# Sequential variants of an antibody Fv against cytidine deaminase

The most distinctive residue of this binding site is a lysine, a positive charge set among tyrosine, phenylalanine, valine and other mostly uncharged neighbours. The target is cytidine deaminase, an enzyme that converts cytidine to uridine, and the binder is an antibody Fv made of a heavy-chain and a light-chain variable domain. The structures and the outcomes below are all computed; nothing here has been measured at the bench. Residues are numbered sequentially along each chain shown, not by an antibody numbering scheme.

Target, cytidine deaminase: MKTAEMLRIAREVSENAYSPYSKVRVAAVLYGEDGVYTGVNVENASFGLTVCAERIAVFKAISEGKRKFAKMLIYSPNLLPYPCGACRQVLAEFFSEDFEIIVTNGIEEEKFTLGELLPFNFKL

Starting design, the first running best: VH: QVQLVQSGAEVVKPGASVKVSCKASGYTFTDHIMHWVRQAPGQGLEWIGSIIPFDGRANYAQKFQGRATLTVDTSISTAYMELSRLRSDDTAVYYCTRWGPPKILTFDVWGKGTTVTVSS VL: DIVMTQTPLSLSVTPGQPASISCKSSQSLLDKDGITDLSWYLQKPGQSPQSLIYKVSNRLSGVPDRFSGSGSGTDFTLKISRVEAEDVGVYYCGQLSFLPFTFGSGTKVEIK

Predicted structure:
């Protein structure tokens, strides 16, 4: 799937974000195994219970039995949405260090590998 | 009682940086987003950005992107705002302000402000 | 960025008389969840701002009931039913619906 198509999907689903506290809307598009899985941030008044867009996309895919993934695009109209440390650790459970992550605000675009974002992750 | 205690006034030269602190008390620091707002002399209010103390994620108005840095130290319930490459038009009072409890979607507590004067 | 336009820029009010301040936004402040985060602030002389009203019409705790907010979409009003000496200062509206947050230029209220 092309980056431009992933961005189109991300823009559309970002309207569904629940972020009454930060006002930041984030969408994630996970591509792999002939499928696309989306997530948006769902905030909670207790911030430890907030679920980021990337985790929702991954958890949806995993709960449908998918295990092989190619890349993820993370979009926000408000900022460049770098994944937080907790989200990076969750991604590291399922994705290799060379898994491609694209962050964009629709104007600027940055590409990373997961290994670049979490060089000291927990491994068993 | 909720309090936000800010650091003292600063006089700095153009091109330098300033770091303002905001110590919170009377509530669970990680439960509320902290915001920064400035007010130039004789002027209105201007939003700089916000930080979520729980995970350290910050968001900035585009005007301040690349110049402002918001951080927290949760061990001492303190938020910081650093502004770099200062210009004379950065002379202002800088306020920290807390986002209210659930269902109160506004700034409910304000610091006293920190005067930053950029003087050549 | 959403532009917030306040009128008037200043008011001189006889004690006990009403005051009304208008705030207009350059676009609707109604979000997809049906919430309008329009707030009003008072900055008394020499003090930091204090919040009076959130979500258009809700008074914060301790704010006297002579303050009331109303409006929808792009047009909002703060009313003070009877102005008292302690109400002197600069009033700001602020939109907190969409980033970046933006404020009106202020309305100075004085006693004559």
């Amino acid at each position: 799937m092309k980056t431009a198509e992933m961005l189109r999907i991300a823009r559309e689903v970002s309207e569904n974000a629940y972020s009454p506290y930060s006002k930041v809307r984030v969408a994630a598009v996970l591509y792999g195994e002939d499928g696309v899985y989306t997530g948006v941030n769902v905030e909670n008044a207790s911030f430890g219970l907030t679920v980021c867009a990337e985790r929702i996309a991954v958890f949806k895919a995993i709960s449908e039995g998918k295990r092989k993934f190619a890349k993820m695009l993370i979009y926000s109209p408000n900022l460049l949405p770098y994944p937080c440390g907790a989200c990076r650790q969750v991604l590291a459970e399922f994705f290799s260090e060379d898994f491609e992550i694209i962050v964009t605000n629709g104007i600027e675009e940055e590409k990373f590998t997961l290994g670049e974002l979490l060089p000291f992750n927990f491994k068993l | 009682q909720v309090q936000l205690v800010q650091s003292g006034a600063e006089v700095v030269k153009p091109g330098a940086s300033v770091k303002v602190s905001c110590k919170a008390s009377g509530y669970t620091f990680t439960d509320h987003i902290m915001h920064w707002v400035r007010q130039a002399p004789g002027q209105g209010l201007e939003w700089i950005g916000s930080i979520i103390p729980f995970d350290g994620r910050a968001n900035y108005a585009q005007k301040f992107q690349g110049r402002a840095t918001l951080t927290v130290d949760t061990s001492i319930s303190t938020a910081y705002m650093e502004l770099s490459r200062l210009r004379s038009d950065d002379t202002a009072v800088y306020y920290c302000t807390r986002w209210g409890p659930p269902k109160i979607l506004t700034f409910d507590v304000w610091g006293k402000g920190t005067t930053v004067t950029v003087s050549s | 960025d959403i532009v917030m336009t306040q009128t008037p820029l200043s008011l001189s009010v006889t004690p006990g008389q009403p005051a009304s301040i208008s705030c207009k936004s350059s676009q609707s402040l109604l979000d997809k969840d049906g919430i309008t985060d329009l707030s009003w602030y008072l900055q008394k002389p020499g003090q930091s701002p204090q919040s009076l009203i959130y979500k258009v019409s809700n008074r914060l705790s301790g704010v006297p009931d002579r303050f009331s907010g109303s409006g929808s979409g792009t047009d909002f009003t703060l009313k003070i039913s009877r102005v008292e000496a302690e109400d002197v200062g600069v009033y700001y509206c602020g939109q907190l619906s969409f980033l970046p947050f933006t404020f009106g230029s202020g309305t100075k209220v004085e006693i004559k």

The lysine is target Lys23. In the starting model, light-chain Asp37 formed a salt bridge with it, the backbone of light-chain Leu96 hydrogen-bonded to it, and light-chain Leu99 and Phe101 and heavy-chain Trp99 lay against it. Heavy-chain Ile33, Ile52 and Phe54 covered target Phe47, and heavy-chain Asn59 sat over target Val24 and Leu79. At the edge, light-chain Lys32 reached target Glu15 and Asn16. Each variant below was built on the running best, which was replaced only when a variant came out ahead.

1. The first variant carried heavy-chain Phe54Val + Ala58Pro, both in CDR-H2. Phe54 had packed against target Phe47 and Gly48, while Ala58 only grazed target Leu79. Computed binding went down by a large margin, and the running best stayed unchanged. Neither new side chain could be placed with confidence against the target. Valine is smaller than phenylalanine and has no ring to set against target Phe47, which may account for part of the loss, but the pair was not separated.

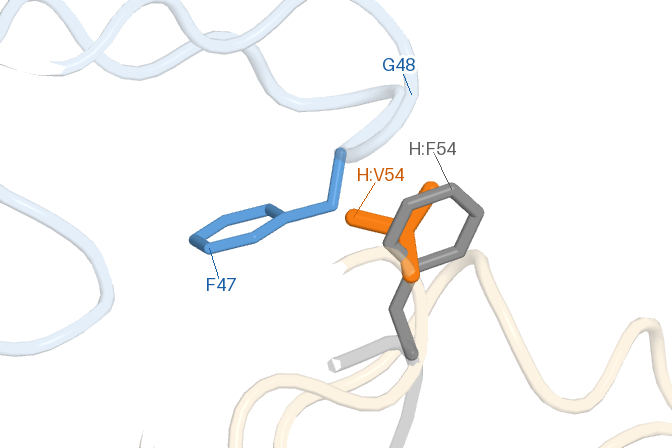
Heavy-chain Phe54Val near target Phe47 and Gly48, with the old side chain in gray, the new one in orange and target residues in blue. Throughout, dashed lines are the polar contacts of just the one model drawn; the text goes by what most predictions agree on, which may be fewer bonds.

2. Heavy-chain Arg57Trp + Trp99Phe came next, one mutation in CDR-H2 and one in CDR-H3. Arg57 had made only slight contact with target Tyr82 and Cys84; Trp99 had lain against target Lys23. The predicted effect was close to nil, so the mutations were not carried forward. In the model, Trp57 gained packing on target Val24 and Leu79, while Phe99 left target Lys23 and settled on target Tyr21. A gain at one position may have offset a loss at the other.

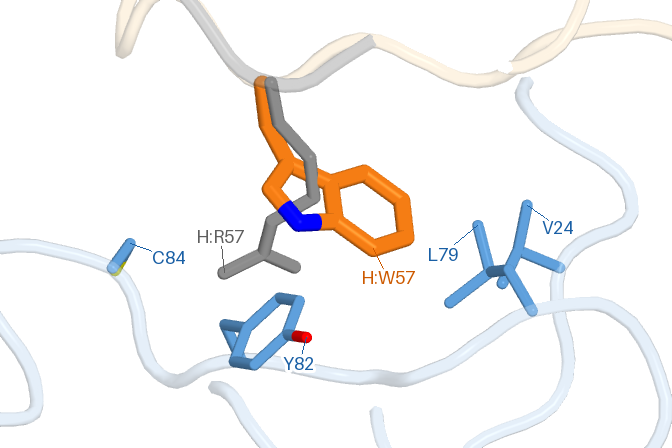
Heavy-chain Arg57Trp with target Val24, Leu79, Tyr82 and Cys84.

3. Heavy-chain Asn59Val was a single mutation in CDR-H2. Asn59 had placed a polar side chain against target Val24 and Leu79. This variant came out ahead in the prediction and became the running best. Val59 kept both contacts and added target Asn78. The likely reason is that a hydrophobic side chain suits target Val24 and Leu79 better than a polar amide does.

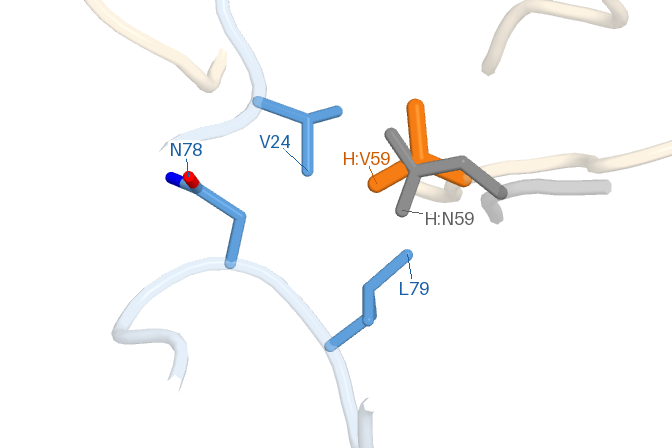
Heavy-chain Asn59Val with target Val24, Asn78 and Leu79.

4. Light-chain Leu99Phe changed a CDR-L3 residue that had packed on target Lys23, Val24 and Asn78. Computed binding went down, and Leu99 was retained. Phe99 touched the same three target residues, so its own contacts do not show the problem. Nearby, however, heavy-chain Val59 lost its packing on target Val24, even as heavy-chain Ile52 picked up target Ser22. The bulkier ring may have disturbed its neighbours.

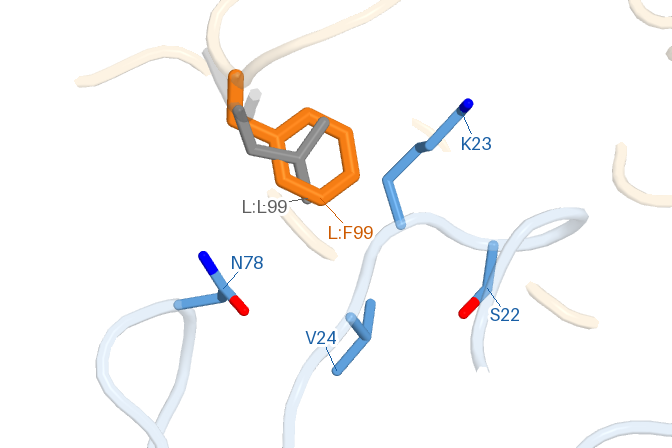
Light-chain Leu99Phe with target Ser22, Lys23, Val24 and Asn78.

5. Light-chain Asp37Glu + Leu99Tyr combined a CDR-L1 mutation with another aromatic residue at position 99. Asp37 had held the salt bridge to target Lys23, and Leu99 had covered target Lys23, Val24 and Asn78. The predicted effect was negative, and the running best stood. Glu37 preserved the salt bridge. Tyr99 hydrogen-bonded to the backbone of target Ser22 and packed on target Ser22 and Lys23, but no longer on Val24 or Asn78, and heavy-chain Val59 again lost target Val24. Loss of hydrophobic contact around target Val24 is a plausible cause, though the longer acid cannot be excluded.

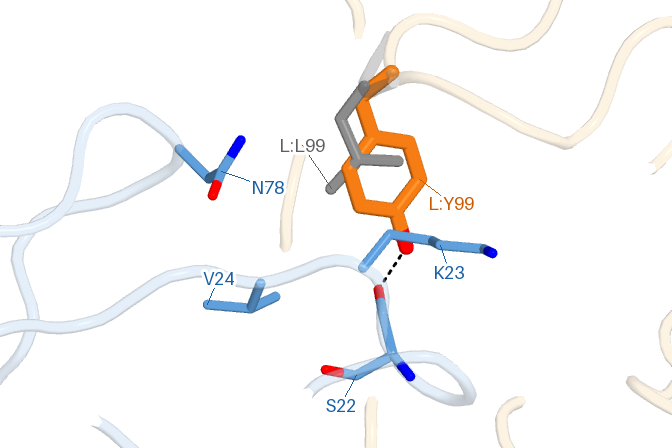
Light-chain Leu99Tyr with target Ser22, Lys23, Val24 and Asn78.

6. Heavy-chain Phe54Tyr + light-chain Leu99Phe joined a conservative CDR-H2 change to a mutation already seen alone. Phe54 had packed on target Phe47 and Gly48, and Leu99 on target Lys23, Val24 and Asn78. This variant came out behind in the prediction and was set aside. Tyr54 and Phe99 both kept the target contacts of the residues they replaced, while heavy-chain Val59 once more lost target Val24. Since Leu99Phe had lowered computed binding by itself, it may explain this result too; the effect of Tyr54 remains unresolved.

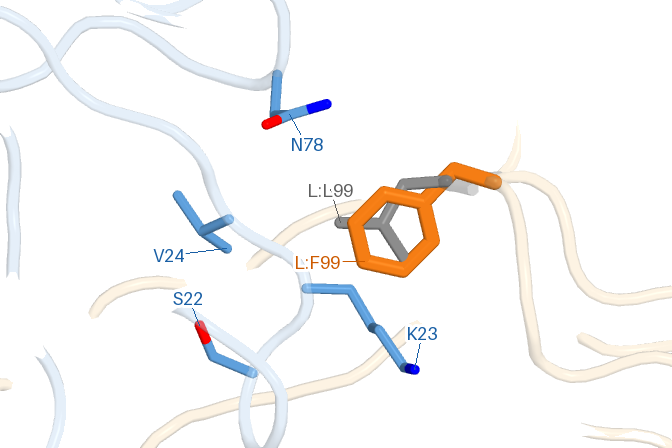
Light-chain Leu99Phe, here combined with a heavy-chain mutation, with target Ser22, Lys23, Val24 and Asn78.

7. Heavy-chain Arg57Met + Pro101Met placed methionines in CDR-H2 and CDR-H3. The Arg57 side chain had hydrogen-bonded to the backbone of target Tyr82, and Pro101 had made no steady target contact. Computed binding went up, and both mutations were carried forward. Met57 packed on target Val24, and Met101 on target Tyr21 and Phe47. Heavy-chain Trp99 exchanged its packing on target Lys23 for a side-chain hydrogen bond to the backbone of target Tyr21. The added hydrophobic contact probably helped, but the two methionines were not tested apart.

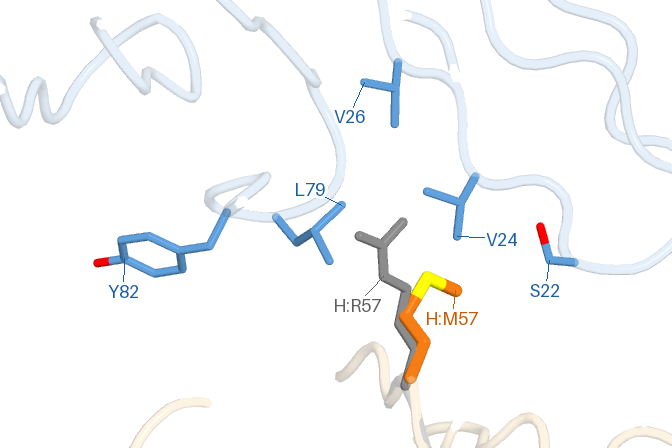
Heavy-chain Arg57Met with target Ser22, Val24, Val26, Leu79 and Tyr82.

8. Light-chain Phe101Arg altered a CDR-L3 residue whose ring had packed on target Lys23. The predicted effect was negative, and Phe101 was kept. Arg101 still lay against target Lys23, but the backbone hydrogen bond from light-chain Leu96 to that lysine disappeared. Two positive charges side by side would be expected to repel, which fits the decline.

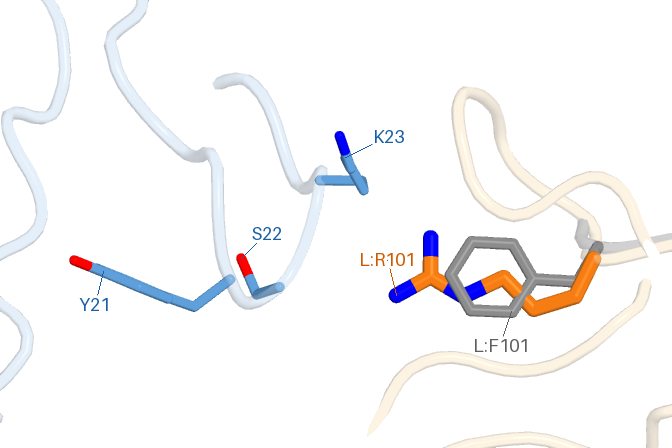
Light-chain Phe101Arg with target Tyr21, Ser22 and Lys23.

9. Light-chain Lys32Asp + Asp37Glu put two mutations in CDR-L1. Lys32 had packed on target Glu15 and hydrogen-bonded to target Asn16; Asp37 had paired with target Lys23. The variant came out far behind in the prediction, and the running best was unchanged. Asp32 formed a salt bridge with target Arg25 and Glu37 kept the one with target Lys23, yet light-chain Leu96 lost its backbone hydrogen bond to Lys23 and light-chain Leu99 lost target Val24. Reversing the charge beside target Glu15 is a likely contributor, although the mutations were made together.

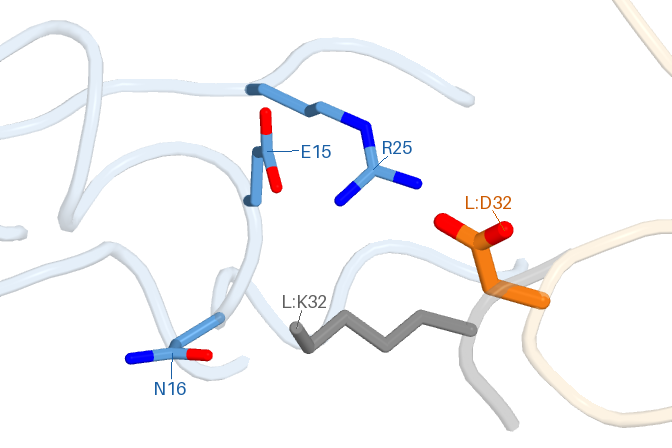
Light-chain Lys32Asp with target Glu15, Asn16 and Arg25.

10. Heavy-chain Pro102Asp + light-chain Asp37Trp affected both chains. Pro102 had packed on target Tyr21 and Ala45, and Asp37 had held the salt bridge to target Lys23. Computed binding fell sharply, and neither mutation was adopted. Asp102 only grazed target Ala45. Trp37 packed on target Pro20 and Lys23, but without a negative charge it could not replace the salt bridge. That missing charge pairing is a reasonable explanation, with the share due to Asp102 unknown.

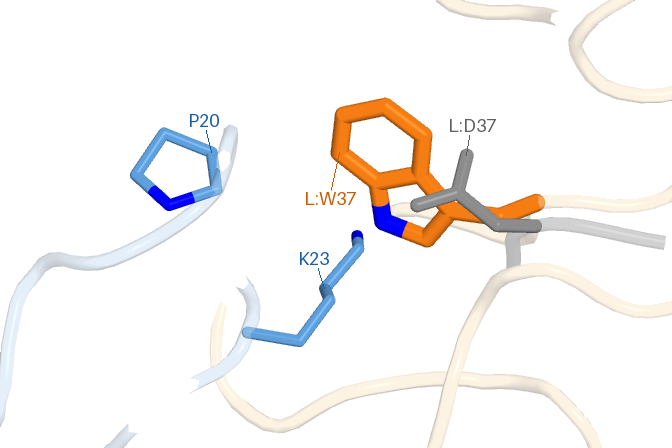
Light-chain Asp37Trp with target Pro20 and Lys23.

11. Heavy-chain Met57Trp + Val59Met enlarged two neighbouring CDR-H2 positions. Met57 had packed on target Val24, and Val59 on target Val24 and Asn78. The result was a drop in computed binding, so Met57 and Val59 stayed. Trp57 touched target Val24 and Leu79 and hydrogen-bonded to the backbone of target Tyr82; Met59 packed on target Ser22 and Val24 but gave up Asn78. More contact at position 57 was evidently not enough, and the combined bulk may have fitted poorly.

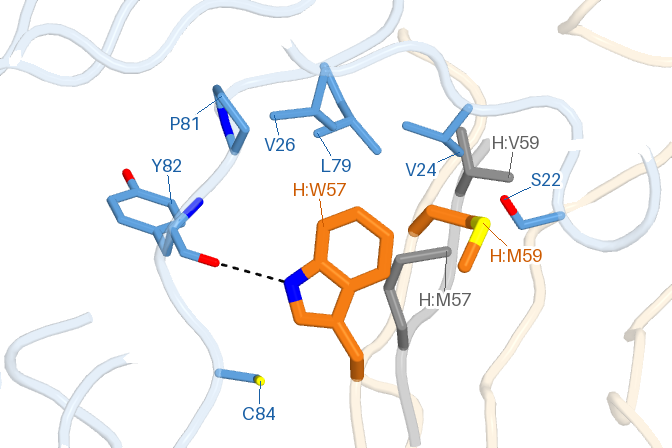
Heavy-chain Met57Trp + Val59Met with target Ser22, Val24, Val26, Leu79, Pro81, Tyr82 and Cys84.

12. Heavy-chain Gly100Arg + light-chain Leu96Glu introduced one charge of each sign. Gly100 had made no steady target contact, while Leu96 had used its backbone to hydrogen-bond to target Lys23. In the prediction this variant came out ahead, and it became the running best. Arg100 still made no steady contact, and Glu96 retained the same backbone hydrogen bond. Heavy-chain Met101 gained target Ala45, while heavy-chain Leu105 lost target Pro20. These contacts do not clearly explain the improvement, nor show which mutation produced it.

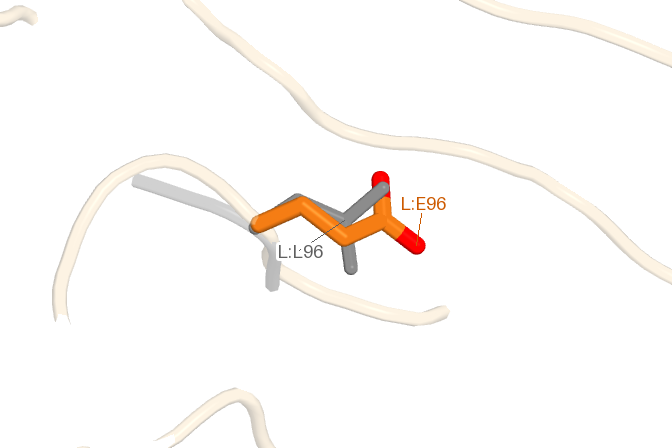
Light-chain Leu96Glu, with no target residue close enough to be drawn.

13. Heavy-chain Met101Asn was a single CDR-H3 mutation. Met101 had packed on target Tyr21, Ala45 and Phe47. Computed binding went down, and the methionine was kept. Asn101 held on to target Tyr21 alone. A shorter, polar side chain would be expected to suit this hydrophobic group less well.

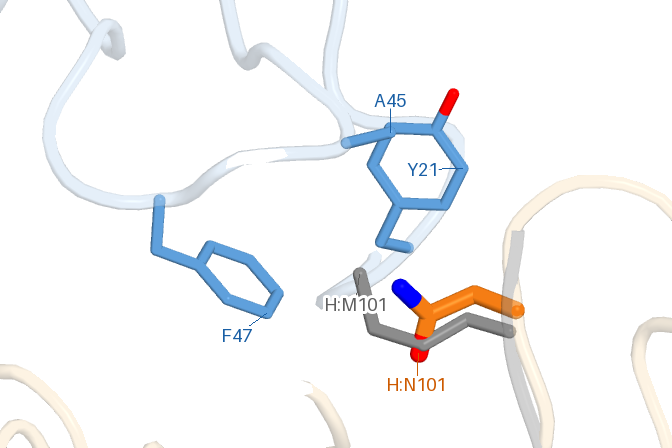
Heavy-chain Met101Asn with target Tyr21, Ala45 and Phe47.

14. Heavy-chain Trp99Phe + Pro102Leu changed two CDR-H3 residues. The Trp99 side chain had hydrogen-bonded to the backbone of target Tyr21, and Pro102 had packed on target Tyr21 and Ala45. The variant finished behind in the prediction, leaving the running best in place. Phe99 scarcely met target Tyr21, and Leu102 kept only target Ala45. Phenylalanine cannot make tryptophan's side-chain hydrogen bond, so weaker hold on target Tyr21 is the probable reason, with the two mutations unseparated.

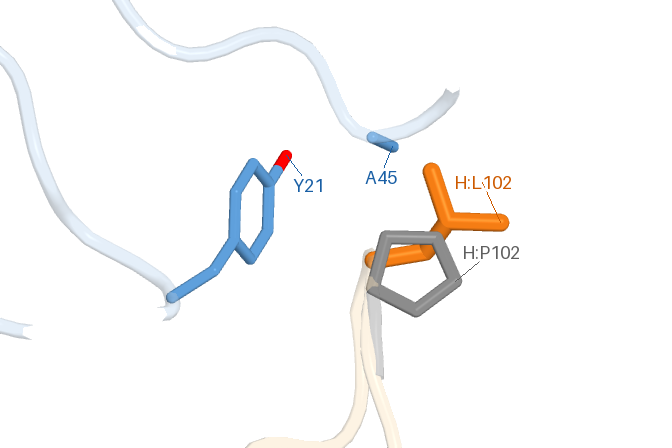
Heavy-chain Pro102Leu with target Tyr21 and Ala45.

The overall best design was therefore the variant from paragraph 12. It differs from the start by heavy-chain Arg57Met, Asn59Val, Gly100Arg and Pro101Met and light-chain Leu96Glu, and its computed binding is far above that of the starting design.

Final design: VH: QVQLVQSGAEVVKPGASVKVSCKASGYTFTDHIMHWVRQAPGQGLEWIGSIIPFDGMAVYAQKFQGRATLTVDTSISTAYMELSRLRSDDTAVYYCTRWRMPKILTFDVWGKGTTVTVSS VL: DIVMTQTPLSLSVTPGQPASISCKSSQSLLDKDGITDLSWYLQKPGQSPQSLIYKVSNRLSGVPDRFSGSGSGTDFTLKISRVEAEDVGVYYCGQESFLPFTFGSGTKVEIK

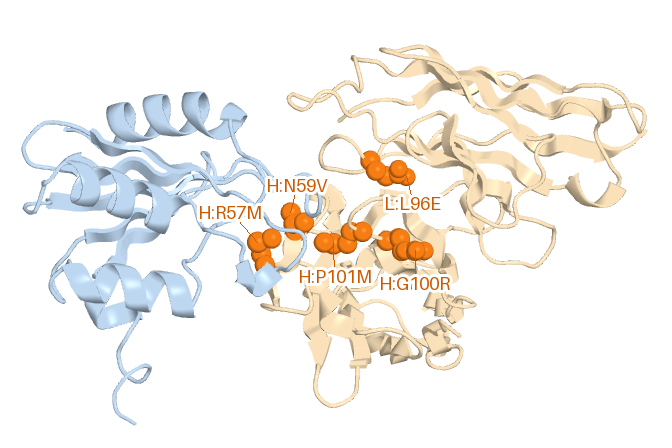
The whole final complex, with the target in pale blue, the binder in pale orange and the side chains that differ from the start as orange spheres.

## What this target wants from a binder

The predictions favored a negative charge facing target Lys23. Light-chain Asp37 supplied it; glutamate preserved the salt bridge but appeared only in pairs that fell behind. Arginine at light-chain 101 was unfavorable even alone, so added positive charge is best avoided there, and the aromatic Phe101 is preferred. Light-chain Lys32 suited the edge near target Glu15 and Asn16, whereas the aspartate tried there belonged to a pair that did much worse.

Around target Val24, Asn78 and Leu79, the predictions favored fitted hydrophobic side chains. Valine at heavy-chain 59 helped by itself. Leucine at light-chain 99 outperformed phenylalanine, and tyrosine fared no better in its pair. Methionine at heavy-chain 57 arrived in a favorable pair, while tryptophan there was neutral in one pair and unfavorable in another.

Against target Tyr21, Ala45 and Phe47, methionine at heavy-chain 101 was preferred to asparagine. The favored design also kept heavy-chain Phe54, Trp99 and Pro102, though their replacements were tried only in combination. Heavy-chain Ile33, Ile52 and Leu105 complete this hydrophobic surface but were never varied. The benefit of heavy-chain Arg100 with light-chain Glu96 remains a joint, unexplained prediction.